The starting design is a 64-residue helical minibinder, and the modelling finds no reliable way to seat it on its target, the copper chaperone CopZ.

Target: MTTKRAILQLDGLTCPSCMTKIESALAHQPGVEKVKVLFNASKAKADFDDSQVSAEELGQVVDKLGYEVKKIKVKDQVAAK

Starting design: DEDDDEDDAREEIIAAMEQALNKAVIDYKENGGPKEKVEALIAKFAANPEMAAAVKNFEKWIEQ

Structure prediction before any mutation:
Amino acid sequence: MTTKRAILQLDGLTCPSCMTKIESALAHQPGVEKVKVLFNASKAKADFDDSQVSAEELGQVVDKLGYEVKKIKVKDQVAAK
Amino acid sequence: DEDDDEDDAREEIIAAMEQALNKAVIDYKENGGPKEKVEALIAKFAANPEMAAAVKNFEKWIEQ
């Protein structure tokens, strides 16, 4: 089990309901934990298990909601505490 | 990569405040929640200049 952090740089985050839609959609993905949507920075951050889902799939989830994903950054997480 | 962790922590704090306001706005608009809670959060966050831009965006959405 390997937990990573996906940082999705978004475009079009201009309304409060956008934050809720993205957070919920990412949280419902298998293997996703700790979803944070940063409205001011226009980012979505999610901890995910890369054996269950990929950062590209998370980006596709957001893209299918109608929000353009400008950049996807993946960071390795130190093993959970 | 280099400064992302520190910015991440500050952005997370800001995001938590934005999420609270967002939930209150949606509750008001969709569930008949108290507008006074939305207004109180807006006033609290507007006093913080770092939050002013986010508050302005929420205010625009509320006026719809």

All structures and binding effects here come from computation, not experiment. Each mutant is made from the baseline, the best design so far, and compared with it. Edited residues always belong to the binder.

Q: Is it true that isoleucine in place of Asn22, with leucine in place of Ala54, would leave predicted binding unaffected?

A: Yes, essentially, so the start remains the baseline. Ile22, in helix 1, rests against the target's Pro16 and Met19, and Leu54, in helix 3, against its Phe39. These nonpolar pairings look reasonable but bring no clear benefit.

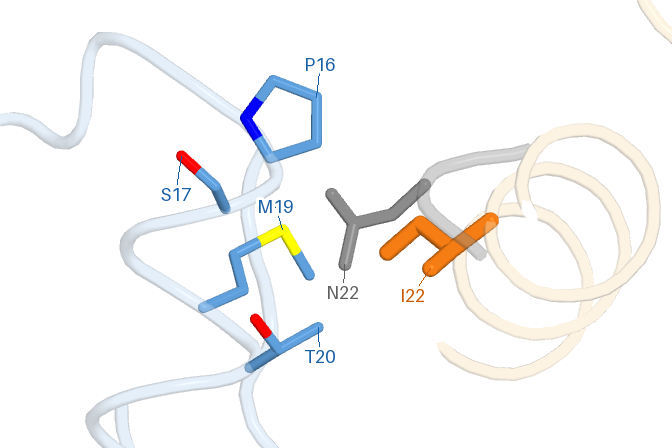
Isoleucine (orange, new) in place of Asn22 (gray, old), with target Pro16, Met19 and Thr20 (blue). Each close-up shows one of several predicted models, with close polar atoms joined by dashes; only those that persist from model to model count as bonds in the text.

Q: Which way does predicted affinity move with serine in place of Ala54 and lysine in place of Asn57?

A: Upward, and both helix 3 edits enter the baseline. The binder now has a defined position. Lys57 lies against target Phe39 and hydrogen-bonds to the backbone of that residue and of target Leu13, while Ser54 only grazes target Asn40. Lysine's reach may suit these loops, though neither edit is tested alone.

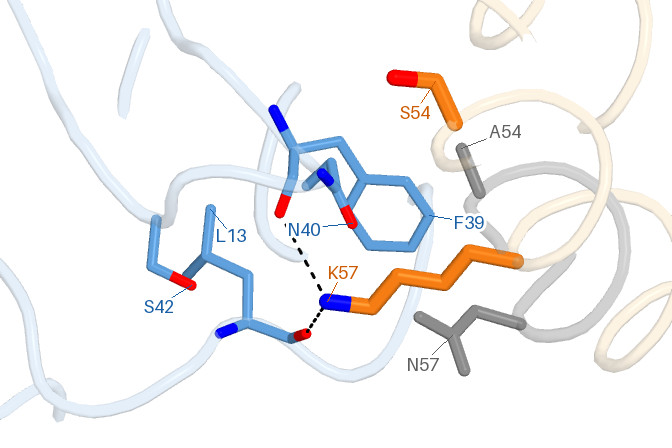
Lysine in place of Asn57 and serine in place of Ala54, with target Leu13, Phe39 and Asn40.

Q: For modelled binding, is serine in place of Asp1, with glycine in place of Ala53, an upgrade or a downgrade?

A: An upgrade, and both are kept. Position 1, in a loop, makes no lasting target contact before or after, and position 53, in helix 3, just brushes target Asn40 either way. The contacts do not explain the gain.

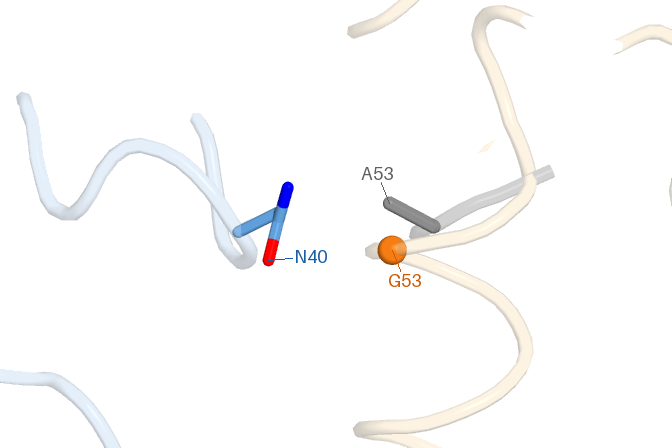
Glycine in place of Ala53, with target Asn40.

Q: What consequence do asparagine in place of Glu12 and phenylalanine in place of Glu18 have for predicted binding?

A: It becomes far weaker, and the baseline stands. In helix 1, Glu12 hardly reaches target Lys36, but Glu18 hydrogen-bonds to the backbone of target Phe39 and Asn40. The mutant cannot be placed reliably. Phenylalanine's side chain cannot make those bonds, so it is the likelier cause.

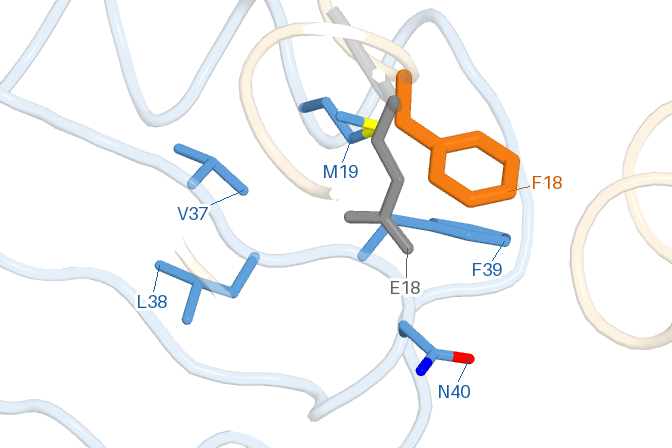
Phenylalanine in place of Glu18, with target Leu38, Phe39 and Asn40.

Q: With methionine in place of Glu11 and aspartate in place of Asn22, would the binder be expected to lose grip?

A: Yes, a great deal, so neither edit stays. The baseline's Glu11, in helix 1, forms salt bridges with target Lys43 and Lys45, while its Asn22 meets target Pro16, Met19 and Thr20. The mutant has no settled position. Losing the charge pairs could be responsible, as could putting a charge beside nonpolar residues.

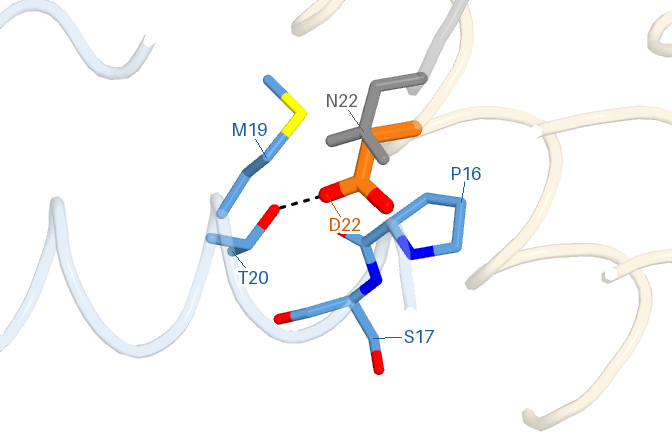
Aspartate in place of Asn22, with target Pro16, Met19 and Thr20.

Q: Is it true that aspartate in place of Glu12 would leave predicted binding unaffected?

A: No, it rises, and Asp12 joins the baseline. Where Glu12 only skims target Lys36, Asp12 packs against it and forms salt bridges with target Arg5 and Lys45. The binder's Asp5 also pairs with target Lys75, and its Asp8 gains a backbone hydrogen bond to target Lys45. The charge is unchanged, so the shorter side chain probably fits these basic strands better.

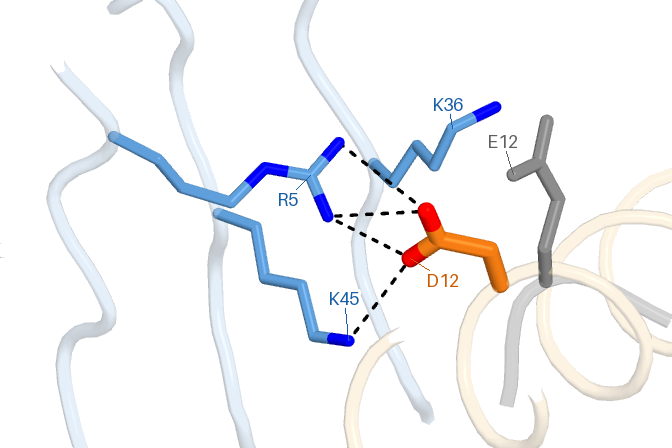
Aspartate in place of Glu12, with target Arg5, Lys36 and Lys45.

Q: Which direction does computed affinity move with glutamate in place of Ala20 and tyrosine in place of Trp61?

A: Upward, and both carry forward. Position 20, in helix 1, has no persistent target contact in either form. Tyr61, in helix 3, covers target Cys15 and Pro16 as tryptophan does. A smaller ring seems sufficient there, but the contacts leave the improvement unexplained.

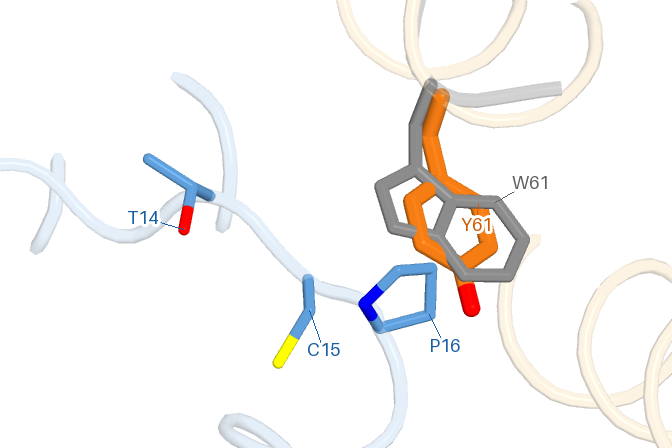
Tyrosine in place of Trp61, with target Cys15 and Pro16.

Q: For predicted binding, is glutamate in place of Asp4, with valine in place of Phe58, an upgrade or a downgrade?

A: A downgrade, and the baseline holds. Either acid at position 4, in helix 1, pairs with target Lys73. Phe58, in helix 3, spans target Pro16 and Phe39, whereas valine reaches only Phe39. Other contacts shift, with binder Asn22 leaving target Met19 for Phe39. The missing ring plausibly unsettles this patch, although that edit is not isolated.

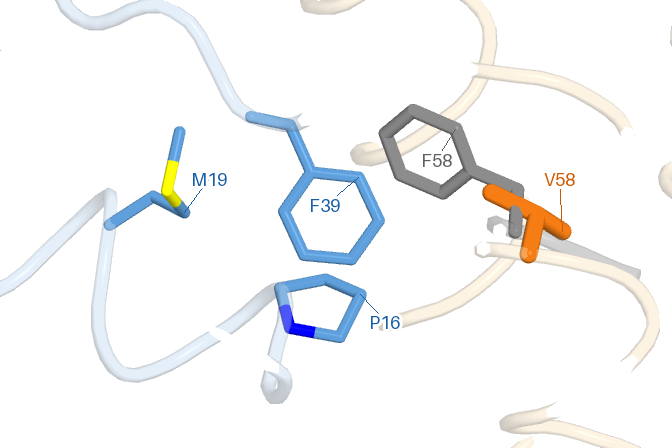
Valine in place of Phe58, with target Pro16, Met19 and Phe39.

Q: What does glutamate in place of Asp8 do to modelled binding?

A: It weakens it, so Asp8 stays. This helix 1 aspartate forms salt bridges with target Arg5, Lys45 and Lys75. Glutamate keeps the Arg5 and Lys75 bridges but loses the packing against Arg5, and both the bridge and the backbone hydrogen bond to Lys45. The extra length seems to spoil a close fit, even though binder Asp12 gains a bridge to target Lys36.

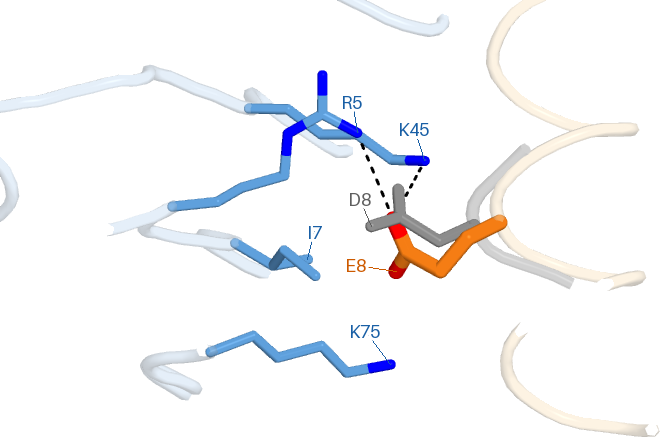
Glutamate in place of Asp8, with target Arg5, Lys45 and Lys75.

Q: If a mutant had aspartate in place of Glu11 and phenylalanine in place of Ile14, would its predicted grip loosen?

A: Yes, sharply, and the baseline is unchanged. Asp11 keeps the salt bridges to target Lys43 and Lys45 but no longer packs against Lys43. Further along helix 1, Ile14 sits against target Leu38, which Phe14 scarcely meets. Shorter reach at 11, awkward bulk at 14, or both may be responsible.

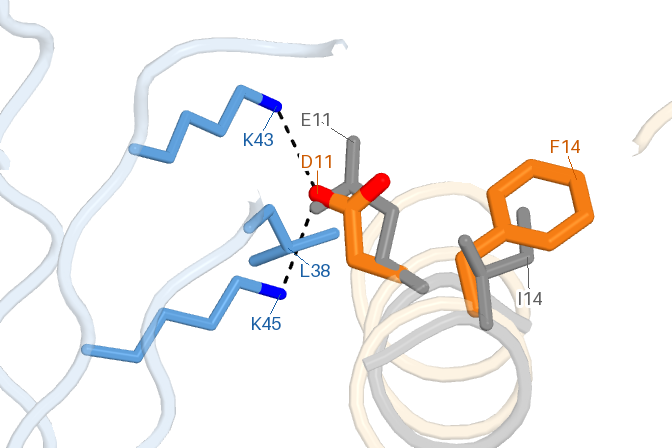
Aspartate in place of Glu11 and phenylalanine in place of Ile14, with target Leu38, Lys43 and Lys45.

Q: Is it true that valine in place of Ile14 would leave computed binding unaffected?

A: Yes, essentially, and the baseline keeps Ile14. Valine, one carbon smaller, gives up most of the contact with target Leu38 at no clear cost. This suggests that the previous mutant suffers from something beyond reduced packing on Leu38.

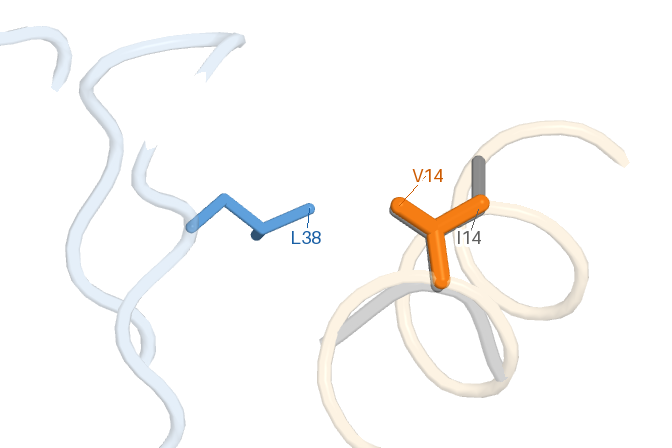
Valine in place of Ile14, with target Leu38.

Q: Which way does modelled affinity move with leucine in place of Glu11 and glutamine in place of Ile14?

A: Steeply downward, and both edits are dropped. Leu11 still touches target Leu38 and Lys45 but cannot form salt bridges, and Gln14 only grazes Leu38. New contacts elsewhere do not compensate. Since valine loosens the same Leu38 contact harmlessly, the lost charge is a reasonable suspect, though glutamine's polarity may also matter.

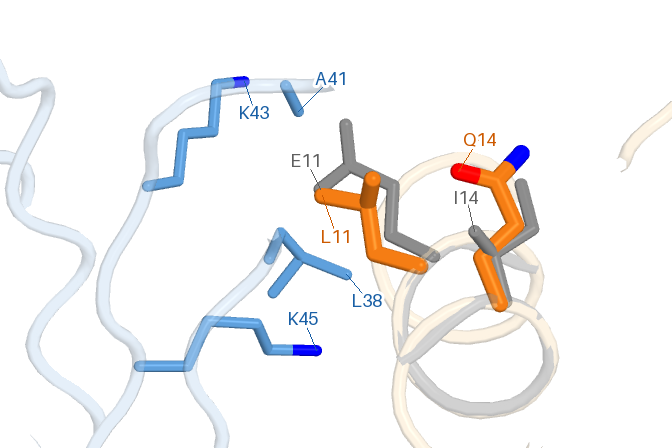
Leucine in place of Glu11 and glutamine in place of Ile14, with target Leu38, Lys43 and Lys45.

Q: For computed binding, is alanine in place of Asn22 an upgrade or a downgrade?

A: An upgrade, and it becomes the baseline. Alanine gives up asparagine's hydrogen bonds to target Thr20 and the Pro16 backbone, keeping only the packing against target Met19. Binder Lys57 gains a hydrogen bond to target Ser42. A small nonpolar residue may let the binder settle better, and hydrogen bonds do not always repay the cost of taking a polar group out of water.

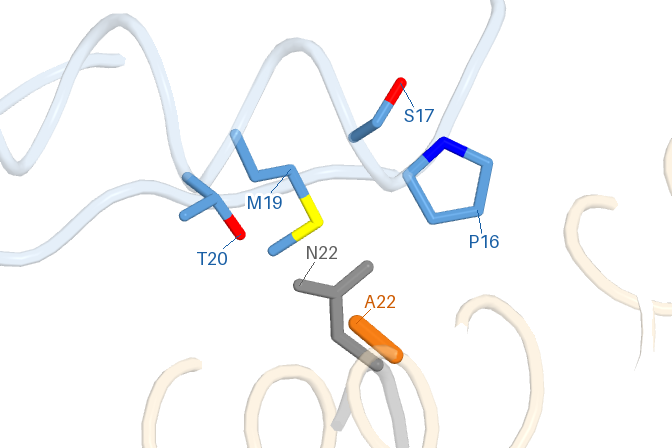
Alanine in place of Asn22, with target Pro16, Met19 and Thr20.

Q: What consequence do aspartate in place of Glu11 and tyrosine in place of Lys57 have for predicted binding?

A: It becomes much weaker, so neither is kept. Asp11 loses target Lys43. Tyr57 stays against target Phe39 but trades lysine's hydrogen bonds to target Leu13, Phe39 and Ser42 for bonding to the Thr14 backbone. Binder Asp8 and Asp12 also lose contacts. Both regions are disturbed, so the loss cannot be assigned to one edit.

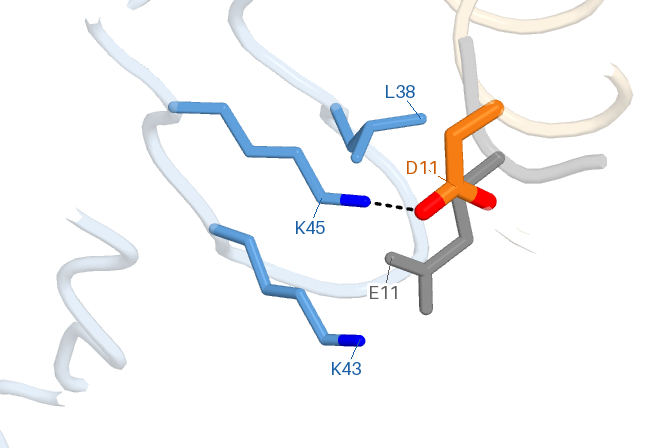
Aspartate in place of Glu11, with target Leu38, Lys43 and Lys45.

Q: With tryptophan in place of both Ala15 and Lys57, would the binder be expected to lose grip?

A: Yes, severely, and the baseline stands. Ala15, in helix 1, rests on target Leu38, while Trp15 instead meets target Lys36 and Val37 and hydrogen-bonds to Glu23. Trp57 spreads over target Thr14, Cys15, Pro16 and Phe39 without lysine's hydrogen bonds. Binder Asp8 and Glu11 lose contacts too, suggesting that the added bulk shifts helix 1.

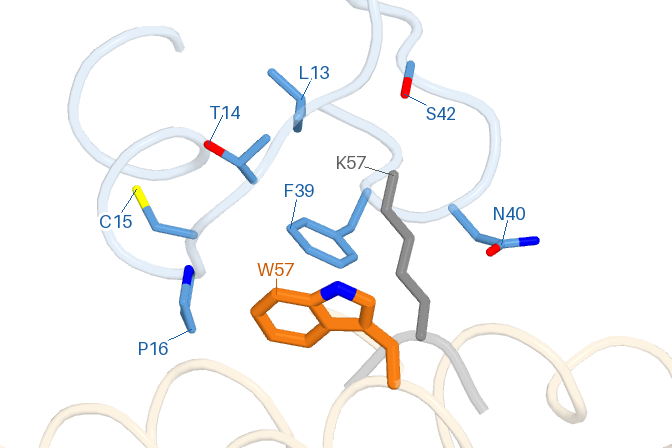
Tryptophan in place of Lys57, with target Thr14, Cys15, Pro16 and Phe39.

Q: Is it true that isoleucine in place of Glu18 would leave modelled binding unaffected?

A: No, it drops a long way, and Glu18 stays. Isoleucine packs against target Met19, Phe39 and Asn40 but cannot reproduce glutamate's hydrogen bonds to the Phe39 and Asn40 backbone. Binder Asp8 and Glu11 again lose contacts. This lone edit supports the inference from the phenylalanine mutant: the target loop seems to need a hydrogen-bond acceptor here.

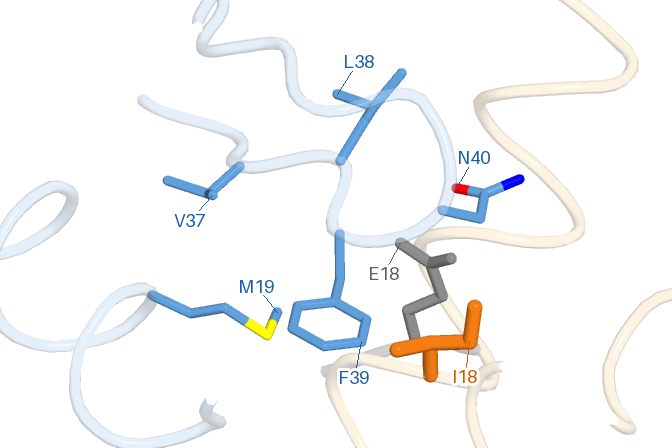
Isoleucine in place of Glu18, with target Met19, Phe39 and Asn40.

The best design overall is the baseline that emerges with alanine in place of Asn22: SEDDDEDDAREDIIAAMEQELAKAVIDYKENGGPKEKVEALIAKFAANPEMAGSVKKFEKYIEQ

It differs from the start by Ser1, Asp12, Glu20, Ala22, Gly53, Ser54, Lys57 and Tyr61. Its predicted binding is far better than the start's, and its interface is modelled with confidence.

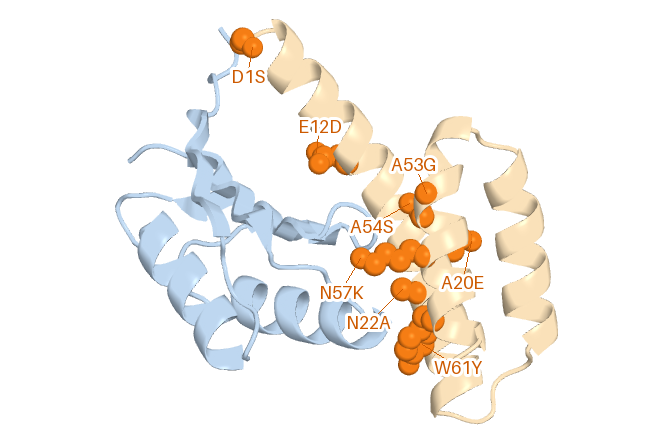
The final complex, with the target pale blue, the binder pale orange and side chains that differ from the start as orange spheres.

Against CopZ, the predictions favor an acidic face on helix 1, where binder Asp4, Asp5, Asp8, Glu11 and Asp12 meet the target's Arg5, Lys43, Lys45, Lys73 and Lys75. Length matters as well as charge, since aspartate does better than glutamate at 8 and 12. Glutamate looks safest at 11, where every replacement fares much worse, though always alongside another edit.

They also favor hydrogen bonds to the backbone of the target's Phe39 loop, supplied by the binder's Glu18 and Lys57. Around these, the preferred packing comes from isoleucine or valine at 14 and alanine at 15 beside target Leu38, alanine at 22 against target Met19, and binder Ile26, Phe58 and Tyr61 around target Pro16.

The predictions argue most directly against a nonpolar residue at binder position 18 or a longer acid at 8. Paired edits also caution against large rings at 14, 15 or 57, a negative charge at 22, and shrinking Phe58.